# Minibinder variants against a putative pterin-4-alpha-carbinolamine dehydratase

The target is a putative pterin-4-alpha-carbinolamine dehydratase from Dokdonia.

Target sequence: MKLTDDQINNRLEDFPDWEYDDNAIHTTIEFENFREVFATMTRIAFECEKMDHHPTWTNTYNELEISLNTHDADGVTEKDFDLAAAIDDILGA

Starting binder: MEFILNKKKAITFARVFTALISGSKENFENIDVDIELIENEDDGTYTVKITLSVKDPSKPLPFTKEEYKEIMKISFELLIAGDDEPHTMRLN

Modelled complex:
């Protein structure tokens, strides 16, 4: 279930806005205003409830930092990439 | 603000909104958020009551009160999108 570093880096070729660091995959997004960042976070949060998989994230004003890993696996799994794909779809990437 | 939903959606909304607040600490630093789930005995729906209060009135907020209210409306609208079930929003 836990992916190796090589597997993660290979999968990231399809996720150009995400980086692998510190046993997690990360992205940072800047939005035009508070309304847009909060609407996006809300869409992501409902998707997380459907998938039963949740990010670590921090919103500061119009900026959102997202980090994904799987605590039970102590690393990055396919669940993290599934959620990253859902997040990219919400963002329109 | 009050949101009337079935039990499952009320719990989901409360969980989601809590996660949003926790993820946005700086934007809610001077805002106390209280979230209550109240069972409506008449029809078995639940009221999610969200109360926003300014912690220190002498300090400015990063956004207007209207902007904070708009965010709650957006969160509710996204919850009910594509759903045929009854739901109600009450503004305070």
């Amino acid at each position: 279930m836990k992916l190796t570093d090589d597997q993660i880096n290979n999968r990231l070729e399809d996720f150009p806005d995400w980086e692998y660091d510190d046993n997690a995959i990360h992205t940072t997004i800047e939005f035009e205003n508070f309304r847009e960042v909060f609407a996006t976070m809300t869409r992501i949060a409902f998707e997380c409830e459907k998938m039963d998989h949740h990010p670590t994230w921090t919103n500061t004003y119009n900026e959102l930092e997202i980090s994904l890993n799987t605590h039970d696996a102590d690393g990055v799994t396919e669940k993290d990439f599934d959620l990253a794909a859902a997040i990219d779809d919400i963002l329109g990437a | 603000m009050e949101f009337i939903l079935n039990k499952k959606k009320a719990i989901t909304f409360a969980r989601v909104f809590t996660a949003l607040i926790s993820g946005s600490k700086e934007n809610f630093e001077n805002i106390d958020v209280d979230i209550e789930l109240i069972e409506n005995e008449d029809d078995g729906t639940y009221t999610v009551k969200i109360t926003l209060s300014v912690k220190d009135p002498s300090k400015p907020l990063p956004f207007t009160k209207e902007e904070y209210k708009e965010i709650m409306k957006i969160s509710f609208e996204l919850l009910i999108a594509g759903d045929d079930e009854p739901h109600t929003m009450r503004l305070n």

All structures and binding outcomes here are computed predictions, with no experimental support.

## 1. Y68->R

The Y68->R mutant shows diminished predicted binding. Y68, in the binder's second helix, rests against target F34, whereas the arginine variant cannot be placed reliably on the target. A flexible, charged side chain is probably a poor substitute for one aromatic ring meeting another. The starting design stays.

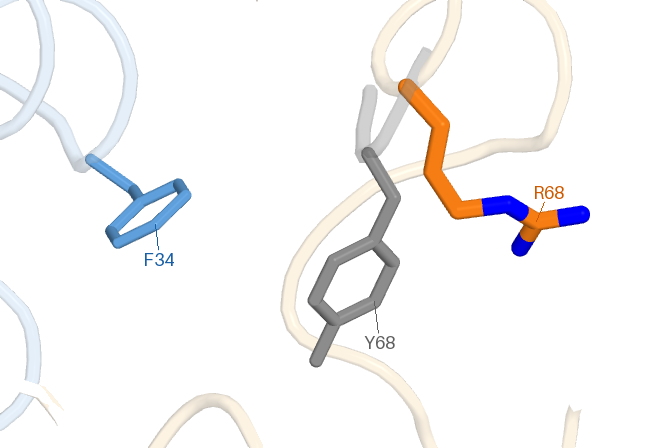
Y68->R beside target F34, with the old side chain gray, the new one orange and the target blue. Each close-up shows one of several predicted models, with close polar atoms joined by dashes; a bond that most other predictions lack is treated as absent in the text.

## 2. V16->W

Under V16->W, the interface is predicted to become weaker. V16, in the binder's first helix, fits against A45 and F46 on a target helix. With tryptophan, no dependable binding arrangement emerges, suggesting that the indole is too large for this space. Valine is retained.

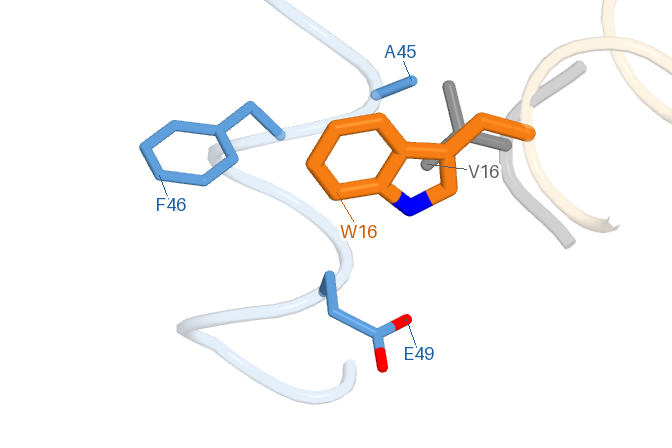
V16->W with target A45, F46 and E49.

## 3. N27->D

For N27->D, predicted binding deteriorates sharply relative to the starting design. Binder loop residue N27 touches target F34 and Y61 and hydrogen-bonds to target N59 and the Y61 backbone. The mutant's placement is uncertain. Aspartate has a similar shape but replaces a hydrogen-bond donor with a negative charge, which may undo this polar network. Asparagine stays.

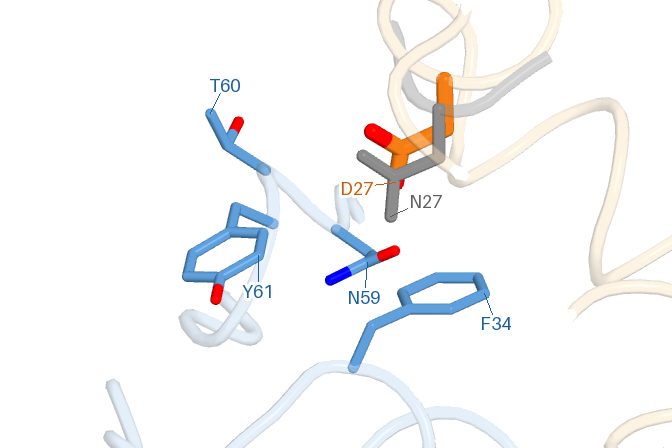
N27->D with target F34, N59, T60 and Y61.

## 4. L78->Y

Carrying L78->Y, the binder is expected to bind much like the starting design. From the binder's second helix, leucine meets target A39, T42 and R43. Tyrosine gives up A39 and reaches target F46, apparently an even exchange. The mutation is not carried forward.

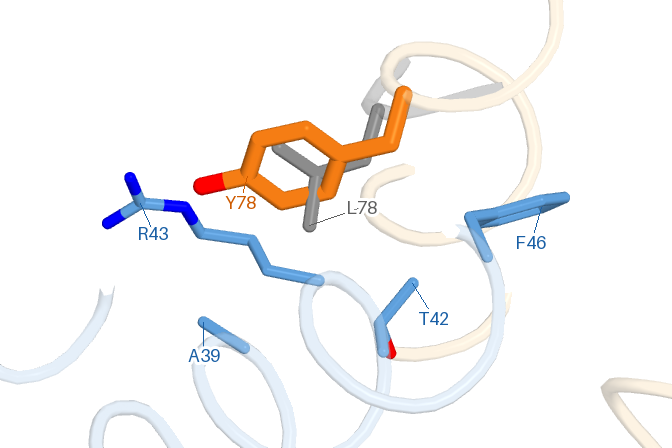
L78->Y with target A39, T42, R43 and F46.

## 5. I71->V

With I71->V in place, the binder is predicted to outbind the starting design. Either side chain, projecting from the second helix, contacts target F34 and F38, and binder E26 now touches target T60. Valine is one carbon smaller and may settle more comfortably against the rings, though the contacts do not establish this. This becomes the best design so far.

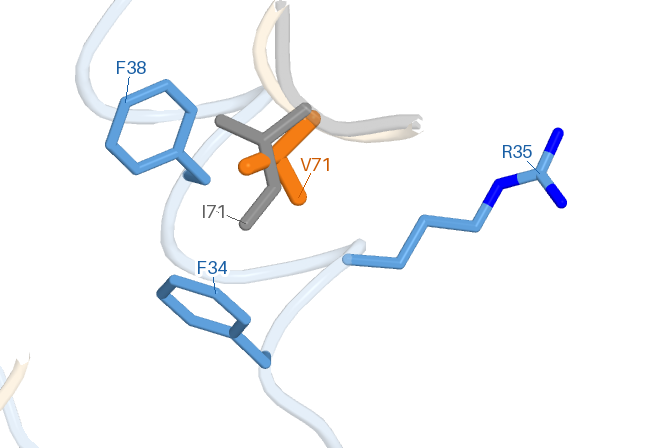
I71->V with target F34, R35 and F38.

## 6. Y68->L

In the Y68->L mutant, modelled binding is diminished. Leucine fails to maintain tyrosine's contact with target F34, while packing against target R35 shifts from binder I74 to E70 and V71. Since both arginine and leucine fall short, the position seems to need the reach and flat face of a ring. Tyrosine is kept.

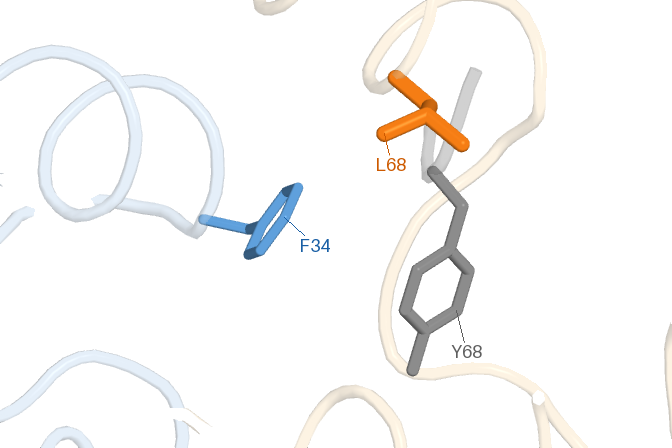
Y68->L beside target F34.

## 7. A19->F

Under A19->F, the computed interface becomes stronger. A19, in the binder's first helix, only grazes target W57. Phenylalanine lies against W57 and also reaches target A45, H54 and P55, probably filling a space between helix, loop and strand that a methyl group leaves empty. The mutation joins I71->V in the best design so far.

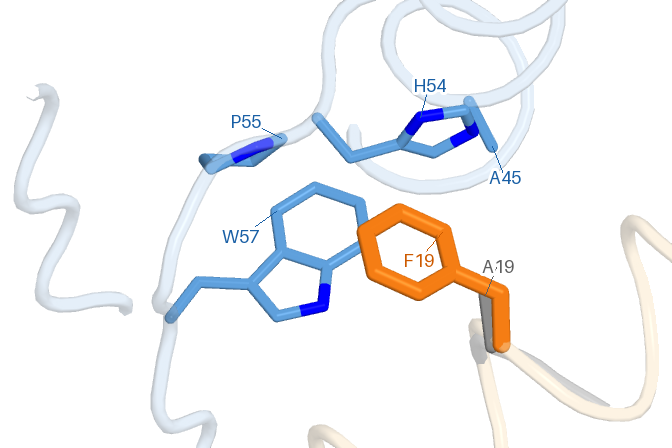
A19->F with target A45, H54, P55 and W57.

## 8. P62->L

For P62->L, predicted binding deteriorates greatly relative to the best design so far. Binder P62 sits in a loop and leans on target Y61, but the leucine variant yields no trustworthy complex. Proline restricts the backbone and stacks well on aromatic rings, and either property could matter here. Proline remains.

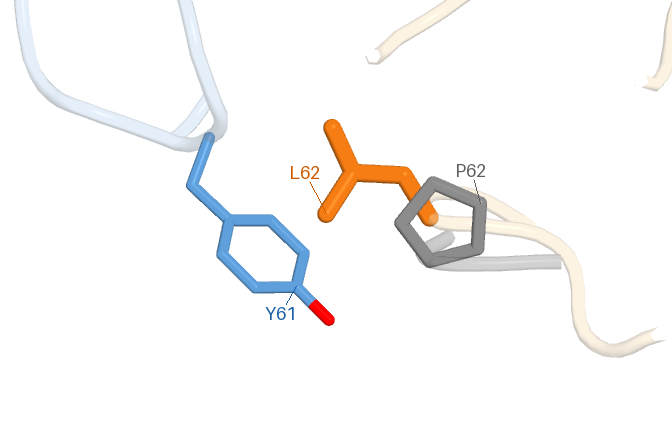
P62->L near target Y61, with the variant superimposed on the earlier design's pose.

## 9. F17->L

Carrying F17->L, the binder is predicted to bind far better than the best design so far. F17, in its first helix, presses against target F38, which leucine only brushes. Binder S75 gains packing with target T42, and binder V16 replaces L20 against target A45. Removing bulk may let the helices seat better, although these small shifts hardly explain so large a gain. The mutation is adopted.

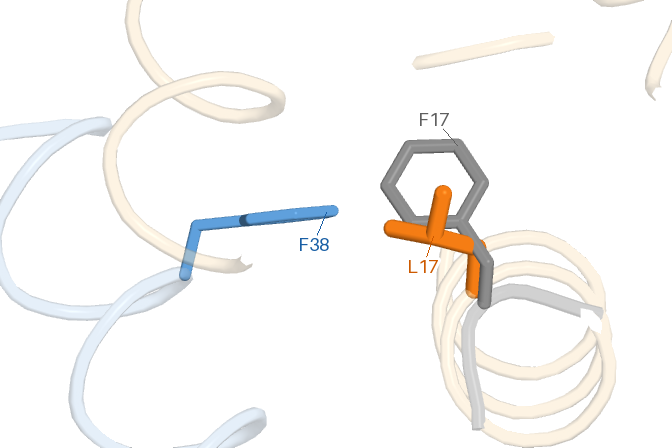
F17->L beside target F38.

## 10. L20->V

With L20->V in place, the modelled binder appears to outbind the best design so far. In the first helix, valine keeps leucine's contacts with target F38, M41 and W57 but loses T42, while binder I21 now reaches target F38. The shorter side chain plausibly lets its neighbor approach this hydrophobic patch. The mutation is carried forward.

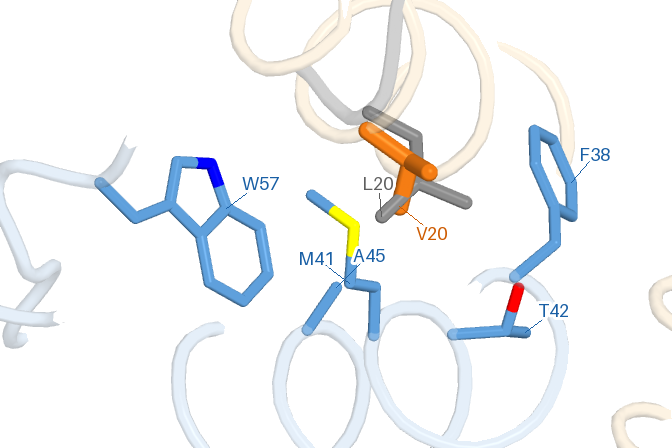
L20->V with target F38, M41, T42, A45 and W57.

## 11. F63->I

The F63->I mutant has reduced predicted binding. Binder loop residue F63 spans target F34 and Y61, whereas isoleucine reaches only F34. Binder N27 gains contact with F34, but binder I74 and S75 lose packing against target A39 and T42, respectively. A broad ring seems better suited to bridging these aromatic residues, and phenylalanine stays.

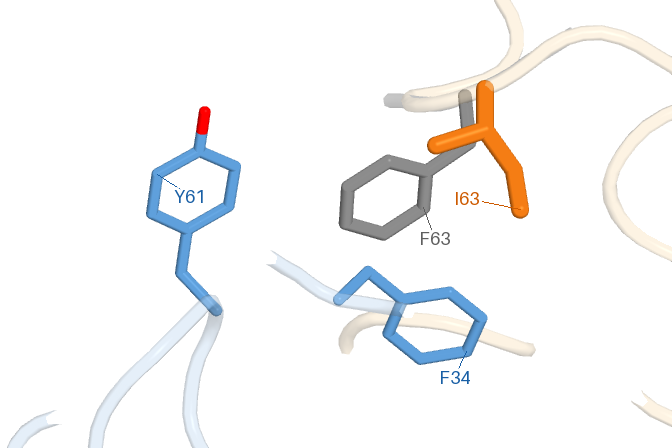
F63->I with target F34 and Y61.

## 12. L17->Y

Under L17->Y, the interface is expected to become much weaker. In the best design so far, binder L17 rests on target F38; tyrosine finds no stable partner. New contacts form elsewhere, including a hydrogen bond from binder E26 to target T60, but the salt bridge from binder E70 to target R35 disappears, as does contact between binder I74 and target A39. Phenylalanine also trails leucine, so an aromatic ring probably crowds this position. Leucine is retained.

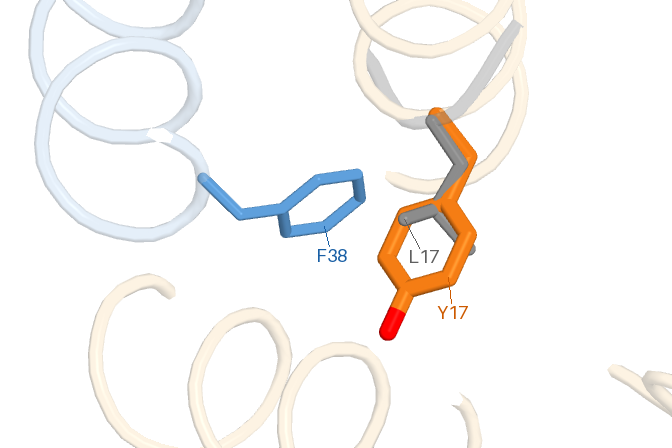
L17->Y beside target F38.

## 13. G23->A

For G23->A, predicted binding remains essentially unchanged. G23 ends the binder's first helix and forms a backbone-to-backbone hydrogen bond with N59 on a target strand. Alanine preserves it and touches target W57. Binder N27 gains target F34 while binder F63 loses target Y61, so the changes may cancel. Glycine stays.

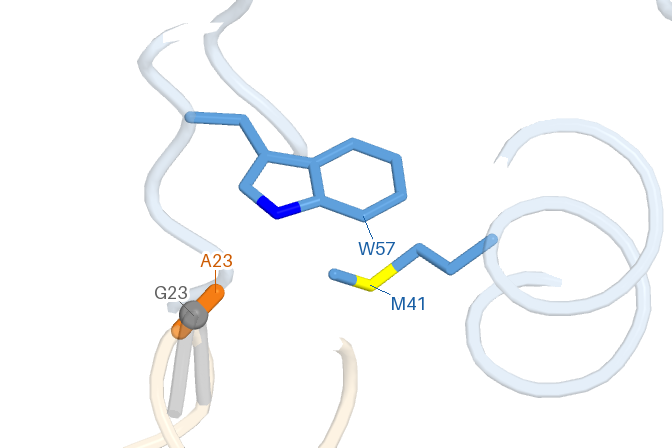
G23->A with target M41 and W57.

## 14. R15->H

Carrying R15->H, the binder is predicted to bind about as well as the best design so far. R15, in its first helix, forms a salt bridge with target E49, which the shorter, mostly neutral histidine scarcely reaches. The ion pair apparently contributes little, as is common when water competes for the charges. The mutation is not adopted.

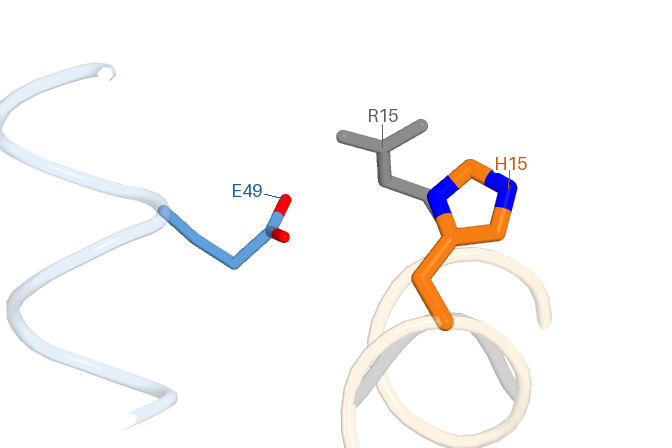
R15->H beside target E49.

## 15. G23->R

With G23->R in place, the binder is predicted to fall far short of the best design so far. Like alanine, arginine keeps the backbone bond to target N59, touches target W57 and brings the same shifts at binder N27 and F63. In addition, however, binder F19 loses target A45 and binder V20 loses target W57. A methyl group seems to fit where a long, charged side chain disturbs nearby hydrophobic packing. Glycine is kept.

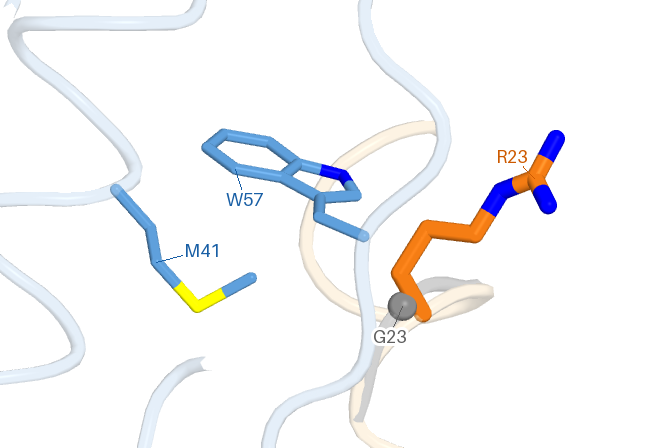
G23->R with target M41 and W57.

## 16. S24->N

In the S24->N mutant, computed binding is greatly diminished. Binder loop residue S24 both touches and hydrogen-bonds to target N59; asparagine keeps the contact without the bond. Again, binder N27 gains target F34 and binder F63 loses target Y61. The longer amide probably cannot reproduce the geometry of the short hydroxyl. Serine remains.

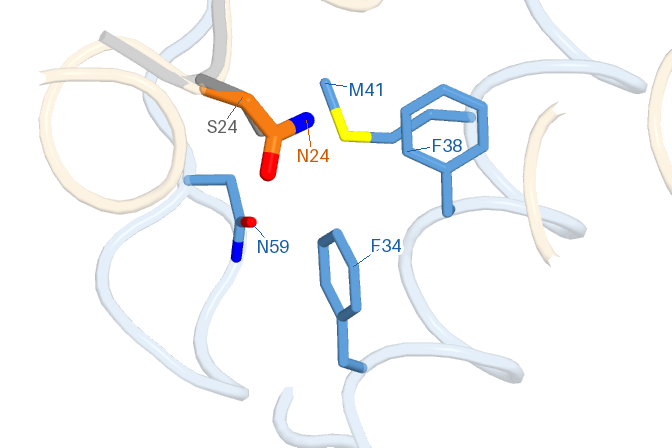
S24->N with target F34, F38, M41 and N59.

## What the target wants from a binder

The best design overall carries F17->L/A19->F/L20->V/I71->V. Its interface is modelled with confidence, and its predicted binding is far better than that of the starting design.

Final binder: MEFILNKKKAITFARVLTFVISGSKENFENIDVDIELIENEDDGTYTVKITLSVKDPSKPLPFTKEEYKEVMKISFELLIAGDDEPHTMRLN

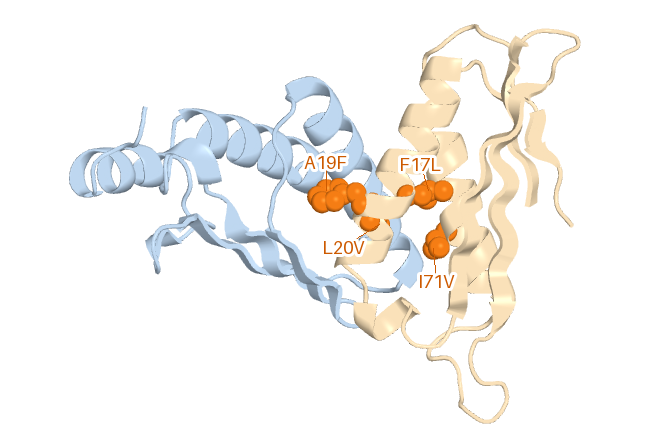
The final complex, with the target pale blue, the binder pale orange and the side chains of F17->L/A19->F/L20->V/I71->V as orange spheres.

The predictions favor hydrophobic side chains sized to their sites. Around target F38, they prefer compact aliphatic residues at binder L17, V20 and V71. Aromatic rings do better at binder F19, beside target W57, and at binder F63 and Y68, against target F34. Near target N59 and Y61, they favor the hydrogen bonds of binder S24 and N27, glycine or alanine at position 23, and proline at 62. Binder positions 15 and 78 are more forgiving, accepting histidine and tyrosine, respectively.

In the binder, the predictions argue against tryptophan at 16, aromatic rings at 17, arginine at 23, removing the rings at 62, 63 or 68, and even modest polar substitutions such as asparagine at 24 or aspartate at 27.